# Substitutions in a minibinder against peptidase M15

The starting design is a 94-residue helical minibinder that sits across a surface of helices and strands on a bacterial peptidase M15. All structures and binding effects here are computed estimates, and none has been tested by experiment.

Target: MYKFFKLEEFSCRCCGKNLIAEELVKKLDMAREISGVPYKITSGYRCEKHNTSVGGSENSSHKRGLAADIYTKDHNIRMVIIGGLIKAGFKRIGIAKKFIHVDIDKKKSNCLWLY

Starting binder: GKKYVYDLNILDNLDAARKKAKKLISEVYKEVEAGDYSDEVRKQVKKLYEAVMNDTSAAGVDLSIFDILLEENDEVAAKFIFVAVLQFYLEALQ

Computed backbone of the complex, before any changes:
Amino acid sequence: MYKFFKLEEFSCRCCGKNLIAEELVKKLDMAREISGVPYKITSGYRCEKHNTSVGGSENSSHKRGLAADIYTKDHNIRMVIIGGLIKAGFKRIGIAKKFIHVDIDKKKSNCLWLY
Amino acid sequence: GKKYVYDLNILDNLDAARKKAKKLISEVYKEVEAGDYSDEVRKQVKKLYEAVMNDTSAAGVDLSIFDILLEENDEVAAKFIFVAVLQFYLEALQ
């Protein structure tokens, strides 16, 4: 059981299937507690069909249930979220204008990037 | 696609992380001082520069200028935010 998240927040938006890794959700729960601000999950697990339809890569970590996108409204909240994510141990963080991507995909190099 | 990718394994070596932060913020500071940036951008970049170079807190830096930097020079924006992340992390270890 998680303090701040329900598993259905991470289900595939097209079909409702949910193969999200519990390790990811636990780490997000820790990050949310550290940040002290709400996280709105806009994408979690993606099935093959959904990943293709949203232009996701063939090697997308979302297809393996290892990634989530977090919506952010303003820059100061964005930095508070990023701080919490780093303190919770995330080492793969992508920053876009309207969301933050995190993943725990060990097949990929630890990095911070911009979209 | 991904832009301006920065290695987060650098956090496993704090001396390397400090050196990287100092190098990048110096590049940002030079660009902002030489370019046509608003007074607020110049002020906050200088604050982060001073915090990083003196190993002091960046808590007073208004990171909202990141959105302004993204519109003006996305490479500078990327360096700025990565330096801020490094500095906040280094502060948390103290």

The binder's N-terminal loop pairs backbone to backbone with target strand residues L112 and L114, while helix 1 meets target loop residues K91 and N110. Helices 4 and 5 cover the target's helical face, including H75, R78, M79 and I86.

Below, residues belong to the binder unless marked as the target's. Each variant is made from the baseline, the best design so far, and its substitutions are kept only if predicted binding improves.

## L8V

With L8V, is binding tightened or loosened?

Result: Greatly loosened, by prediction. In helix 1, L8 nestles against target K91, N110, C111 and L112. Valine reaches only C111 and L112 and loses the backbone hydrogen bond to N110, so it is probably too short for this site.

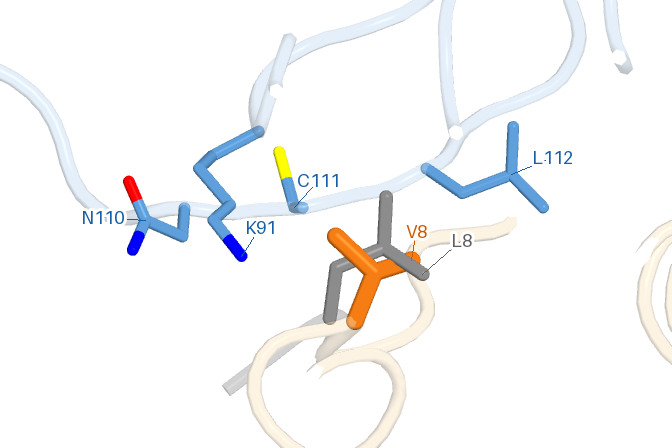
L8V beside target K91, N110, C111 and L112, with the old side chain gray, the new one orange and target residues blue. In every panel, a dashed line is a polar contact in that particular model; the description keeps to bonds found in a majority of the models.

## A78D

Is A78D a good or bad idea for binding?

Result: A bad idea; predicted binding drops sharply. A78, in helix 5, rests on target L114. With aspartate, the binder has no reliable modelled placement, plausibly because burying a charge against leucine is costly.

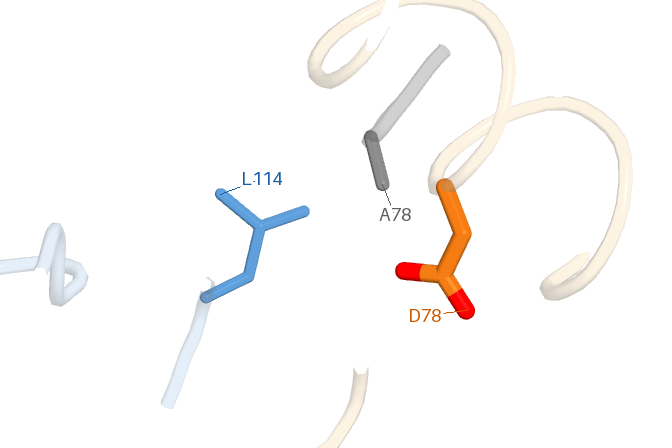
A78D beside target L114.

## K3W/D12E/I81L

Does K3W/D12E/I81L favour binding or disfavour it?

Result: It strongly disfavours modelled binding. W3 in the loop gains packing against target W113 and L114, and L81 in helix 5 reaches target I95 as well as M79. In helix 1, however, E12 loses the salt bridge to target K91. That loss is a plausible cause, though no substitution is isolated.

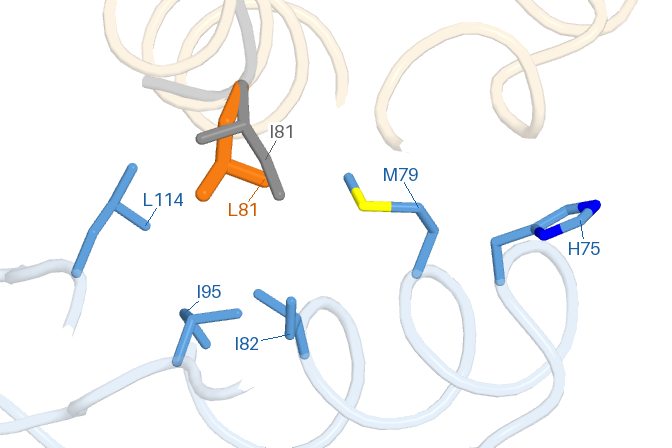
I81L among target H75, M79, I82, I95 and L114.

## Y89H

Does Y89H tighten or loosen binding?

Result: It is predicted to tighten it greatly, and Y89H joins the baseline. In helix 5, tyrosine lies against target I86, which histidine only grazes. Meanwhile A92 gains contact with target K87 and Y4 with target L114, although V5 leaves target W113. The smaller ring may let the binder settle better overall.

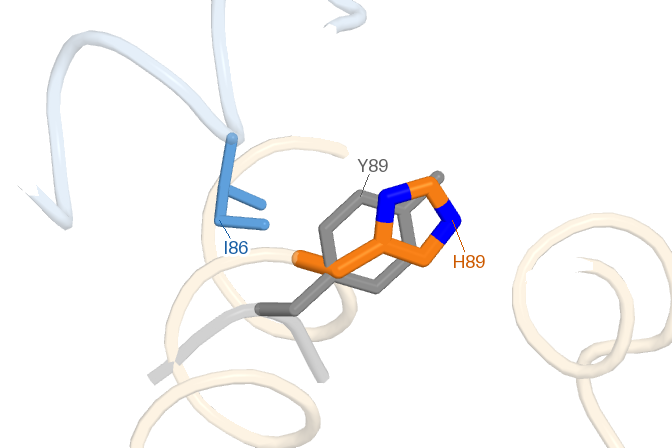
Y89H beside target I86.

## N9D/M53Q/N73D

N9D/M53Q/N73D: good idea or bad?

Result: Bad; computed affinity falls. D9 in helix 1 preserves the hydrogen bond and packing with target N110. Positions 53 (helix 3) and 73 (a loop) have no lasting target contact before or after. L11 slips off target K91, but the contacts offer no clear explanation.

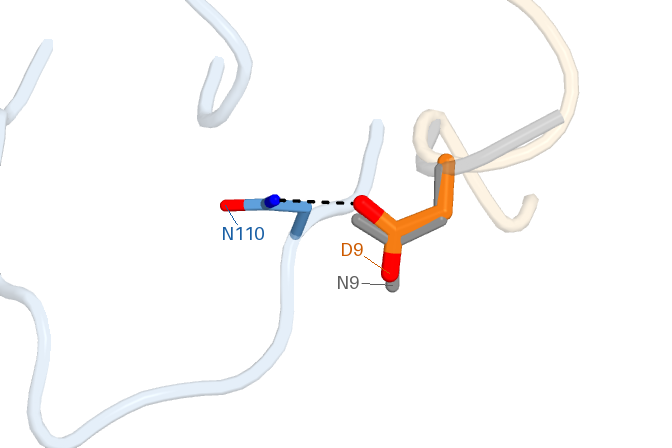
N9D beside target N110.

## L63Y

Does L63Y favour binding or disfavour it?

Result: Neither, the prediction suggests. Like leucine, tyrosine at this helix 4 position leans on target M79. An added backbone hydrogen bond to target N76 brings no evident benefit, and L63 stays.

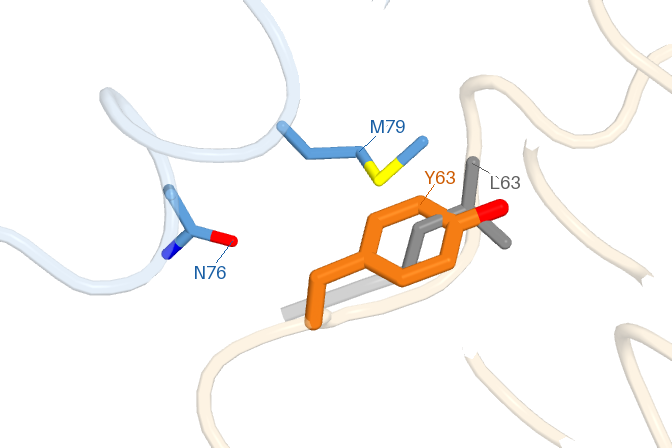
L63Y beside target N76 and M79.

## L70Q

With L70Q, is binding tighter or looser?

Result: Much looser, as modelled. L70 in helix 4 presses against target K97, whereas glutamine only skims K97 and target L114. F66 also loses target I95, and Y4 and L11 lose packing. Leucine probably suits the hydrocarbon stem of the lysine better than a polar amide does.

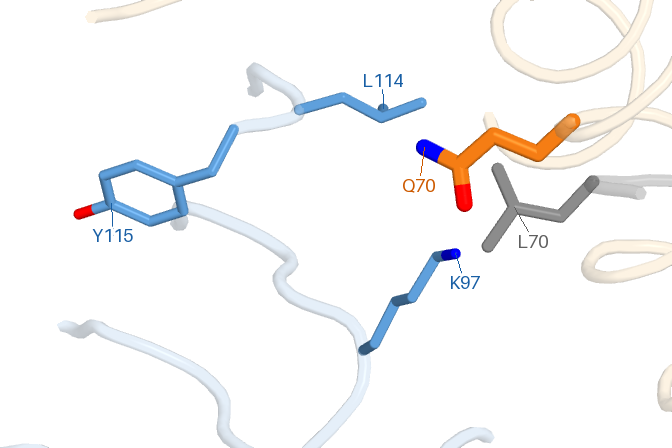
L70Q near target K97, L114 and Y115.

## Y6F/D12W/D67G

Is Y6F/D12W/D67G a good or bad move?

Result: A bad one; expected binding weakens. F6 retains the loop's backbone bond to target L112. But W12 gives up the salt bridge to target K91, and G67 in helix 4 loses both the bridge to target R78 and a hydrogen bond to target H75. Removing the acids probably outweighs new packing by V5 and F66.

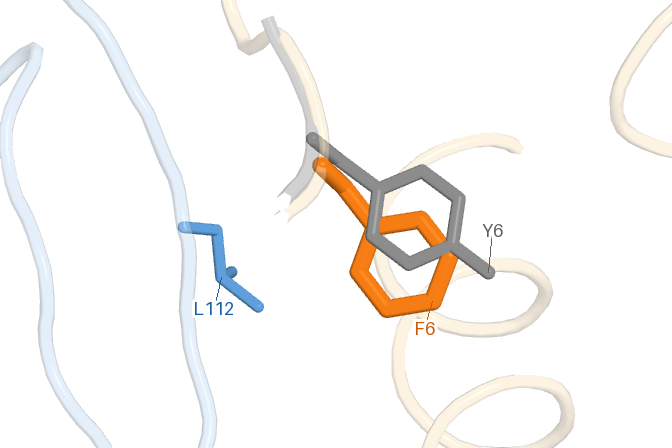
Y6F beside target L112.

## D12N

Does D12N favour or disfavour binding?

Result: It heavily disfavours predicted binding. Asparagine is about the size of aspartate but uncharged, and the salt bridge to target K91 fades to a faint contact. L11 also leaves that lysine. This single substitution suggests that the charge matters.

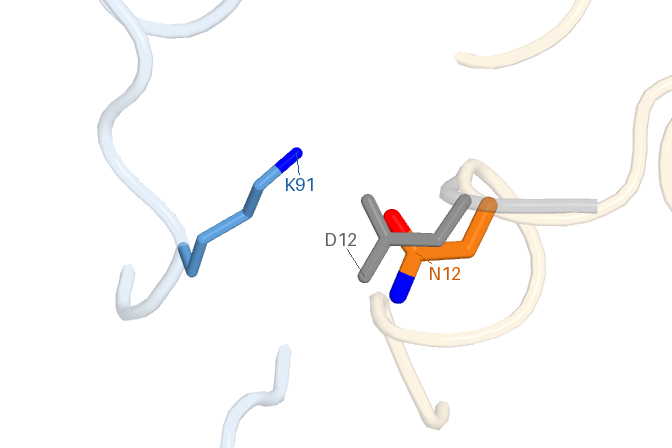
D12N beside target K91.

## L11Q

Is binding tightened or loosened by L11Q?

Result: Loosened a great deal, in the model. Leucine in helix 1 lies along target K91, which glutamine hardly meets. The neighbouring D12 salt bridge also disappears, so L11 may help hold that charge pair in position.

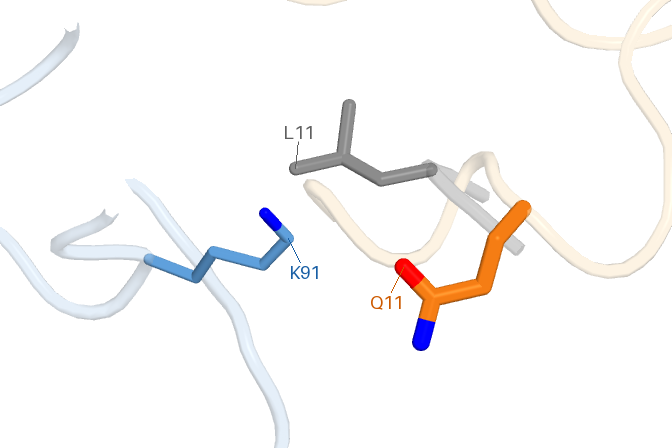
L11Q beside target K91, with the old binder overlaid on the new pose.

## I81A

I81A: good or bad for binding?

Result: Neither, really; predicted binding holds steady. Alanine keeps isoleucine's contact with target M79 but no longer reaches target I95. Bulk seems dispensable here, though with no gain the baseline retains I81.

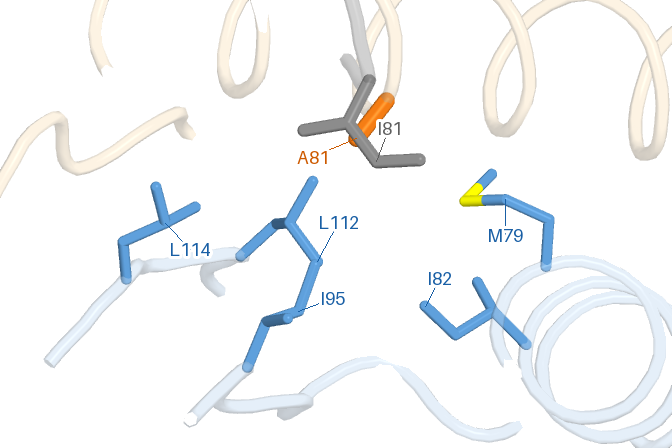
I81A among target M79, I82, I95, L112 and L114.

## A78W

Does A78W favour binding or disfavour it?

Result: It is computed to disfavour it strongly. Tryptophan spreads over target L112, W113 and L114, where alanine meets only L114, yet E71 loses its salt bridge to target K97. The large ring may wedge the surfaces apart. Together with A78D, this suggests a need for something small and nonpolar.

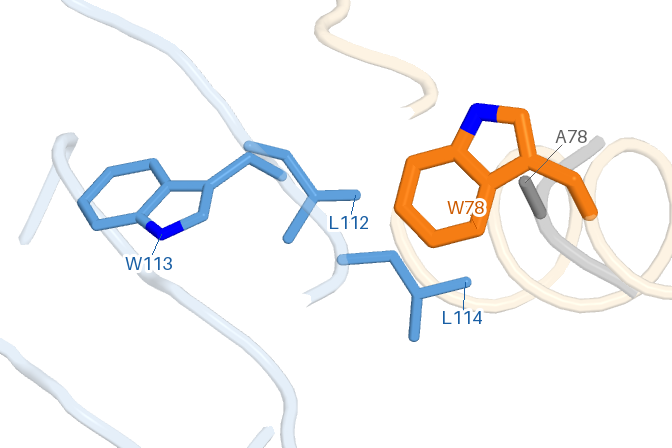
A78W beside target L112, W113 and L114.

## K3Y

With K3Y, does binding tighten or loosen?

Result: It loosens, by prediction. Tyrosine adds packing against target W113 and L114, but the backbone bond to L114 passes from position 3 to Y4, and K2 leaves W113. This rearrangement of the loop may cost more than the ring gains.

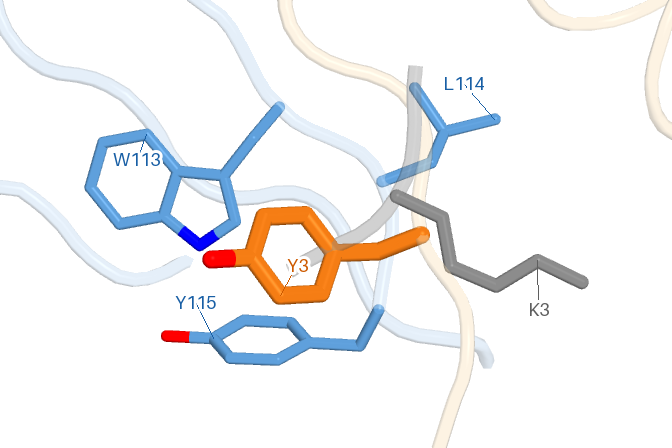
K3Y beside target W113, L114 and Y115.

## K2S

Is K2S a good or bad idea?

Result: A bad idea; modelled affinity declines. Serine removes a positive charge from the loop near target R92 and still contacts target W113. Relieving that repulsion would ordinarily help, so the contacts leave this outcome unexplained.

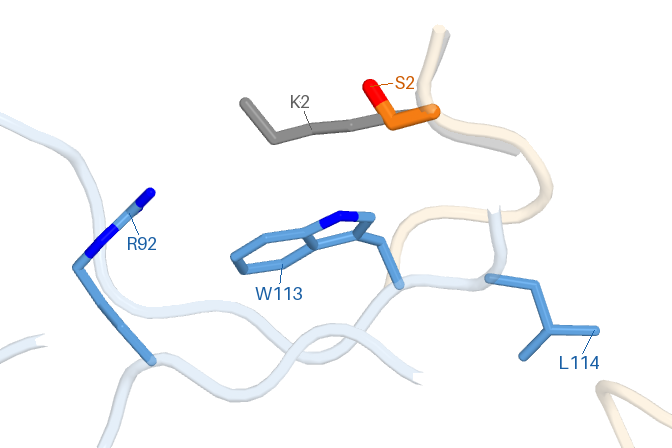
K2S near target R92, W113 and L114.

## K2P/E71D/F88M

Is binding favoured or disfavoured by K2P/E71D/F88M?

Result: Seemingly neither, as computed. P2 stays against target W113 without the repulsion from target R92, and D71 in helix 4 preserves the bridge to target K97. In helix 5, M88 only brushes target M79 and G83, where phenylalanine sits snugly. The effects may be small or may cancel.

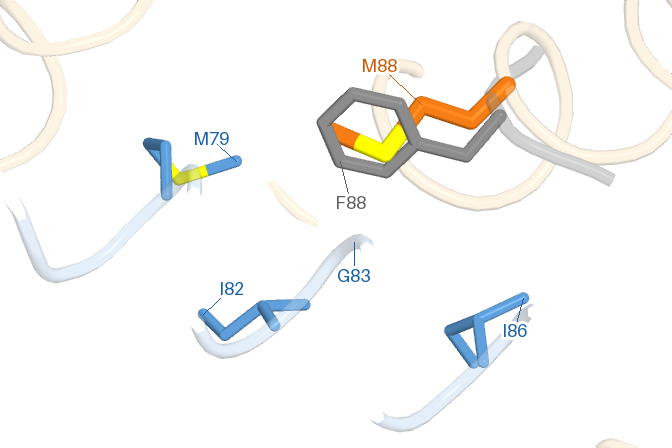
F88M among target M79, I82, G83 and I86.

## D7Y/I81N/H89Y

Does D7Y/I81N/H89Y tighten or loosen binding?

Result: Predicted binding is far looser. Y7 in the loop lies against target C111 and W113, where aspartate made little contact. N81 trades nonpolar packing for a hydrogen bond to target R78, and Y89 returns to target I86. The binder shifts, and K3 loses its backbone bond. Reversing Y89H probably contributes, but its share cannot be separated.

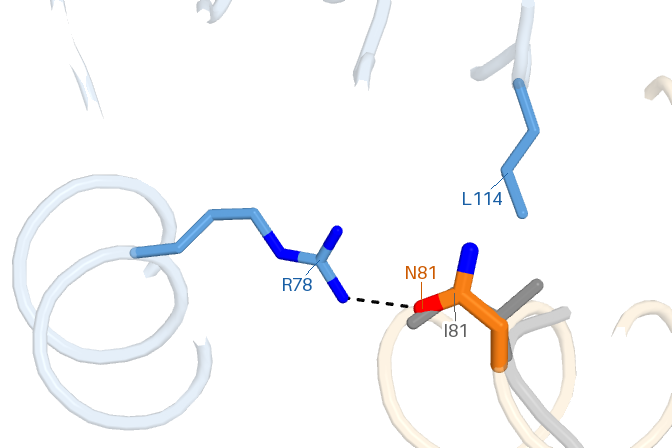
I81N near target R78 and L114, with the old binder overlaid on the new pose.

## K2R/L70R/E71K

K2R/L70R/E71K: good idea or bad?

Result: Bad; binding is expected to drop. R2 remains a like charge beside target R92. R70 leaves target K97 for target L114 and the backbone of Y115, while K71 forfeits the salt bridge to K97. Added positive charge near that lysine is a plausible liability.

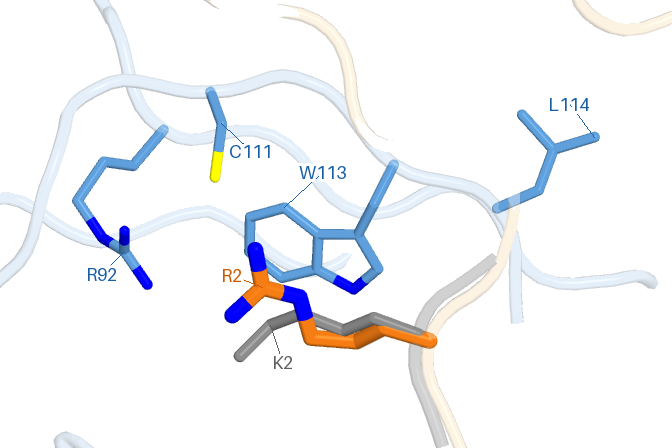
K2R near target R92, C111, W113 and L114.

## N9D/D74E/L86F

Does N9D/D74E/L86F favour binding or disfavour it?

Result: It favours predicted binding, and all three substitutions enter the baseline. D9 keeps the hydrogen bond to target N110. In helix 5, E74 makes only glancing contacts, as D74 did, and position 86 still has no stable target partner. Elsewhere E91 gains a salt bridge to target K87, which may explain the improvement. N9D also appears in a losing variant, and no single substitution can take the credit.

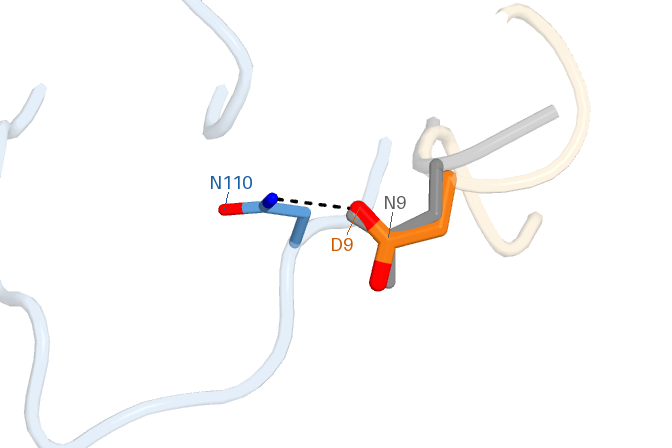
N9D beside target N110.

## S64V

With S64V, is binding tightened or loosened?

Result: Neither, by the look of the model. In helix 4, serine grazes target M79, and valine only skirts target H75, N76 and M79. The added nonpolar surface apparently finds little to grip, and S64 stays.

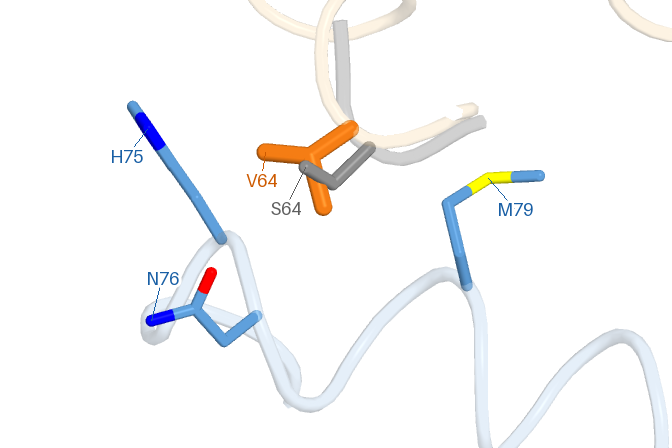
S64V near target H75, N76 and M79.

## The final design: N9D/D74E/L86F/Y89H

The best design overall is predicted to bind far better than the start, and its interface is modelled with confidence.

Final binder: GKKYVYDLDILDNLDAARKKAKKLISEVYKEVEAGDYSDEVRKQVKKLYEAVMNDTSAAGVDLSIFDILLEENEEVAAKFIFVAVFQFHLEALQ

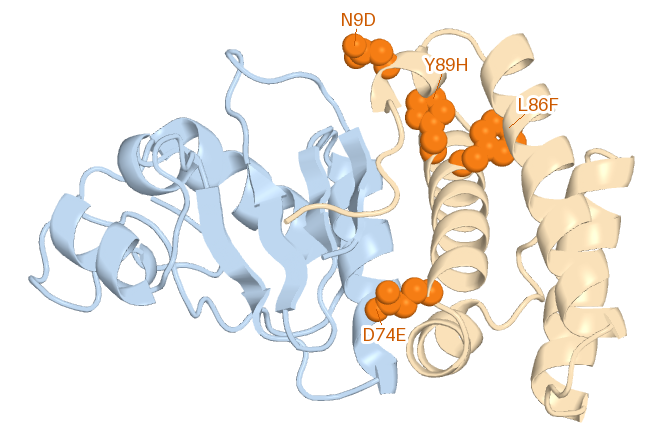
The final complex, with the target pale blue, the binder pale orange and side chains that differ from the start as orange spheres.

## What this target wants from a binder

The predictions favour acidic side chains facing the target's positive charges: D12 at target K91, D67 at target R78, E71 or perhaps aspartate at target K97, and E91 at target K87. The evidence is most direct for D12, and even glutamate loses that bridge in the variant containing it.

They also favour leucines at 8, 11 and 70, a small alanine at 78, and histidine over tyrosine at 89. The N-terminal loop pairs with the target strand through the backbones of K3 and Y6, while F66, V85 and F88 supply nonpolar packing around target M79 and I86. There is room for tyrosine at 63, valine at 64 or alanine at 81.

The predictions argue against charge or bulk at 78, a shorter side chain at 8, glutamine at 11 or 70, serine at 2, tyrosine at 3, and removal of the paired acids. Extra aromatic contact alone is a poor guide to modelled affinity, because it can come at the expense of existing interactions.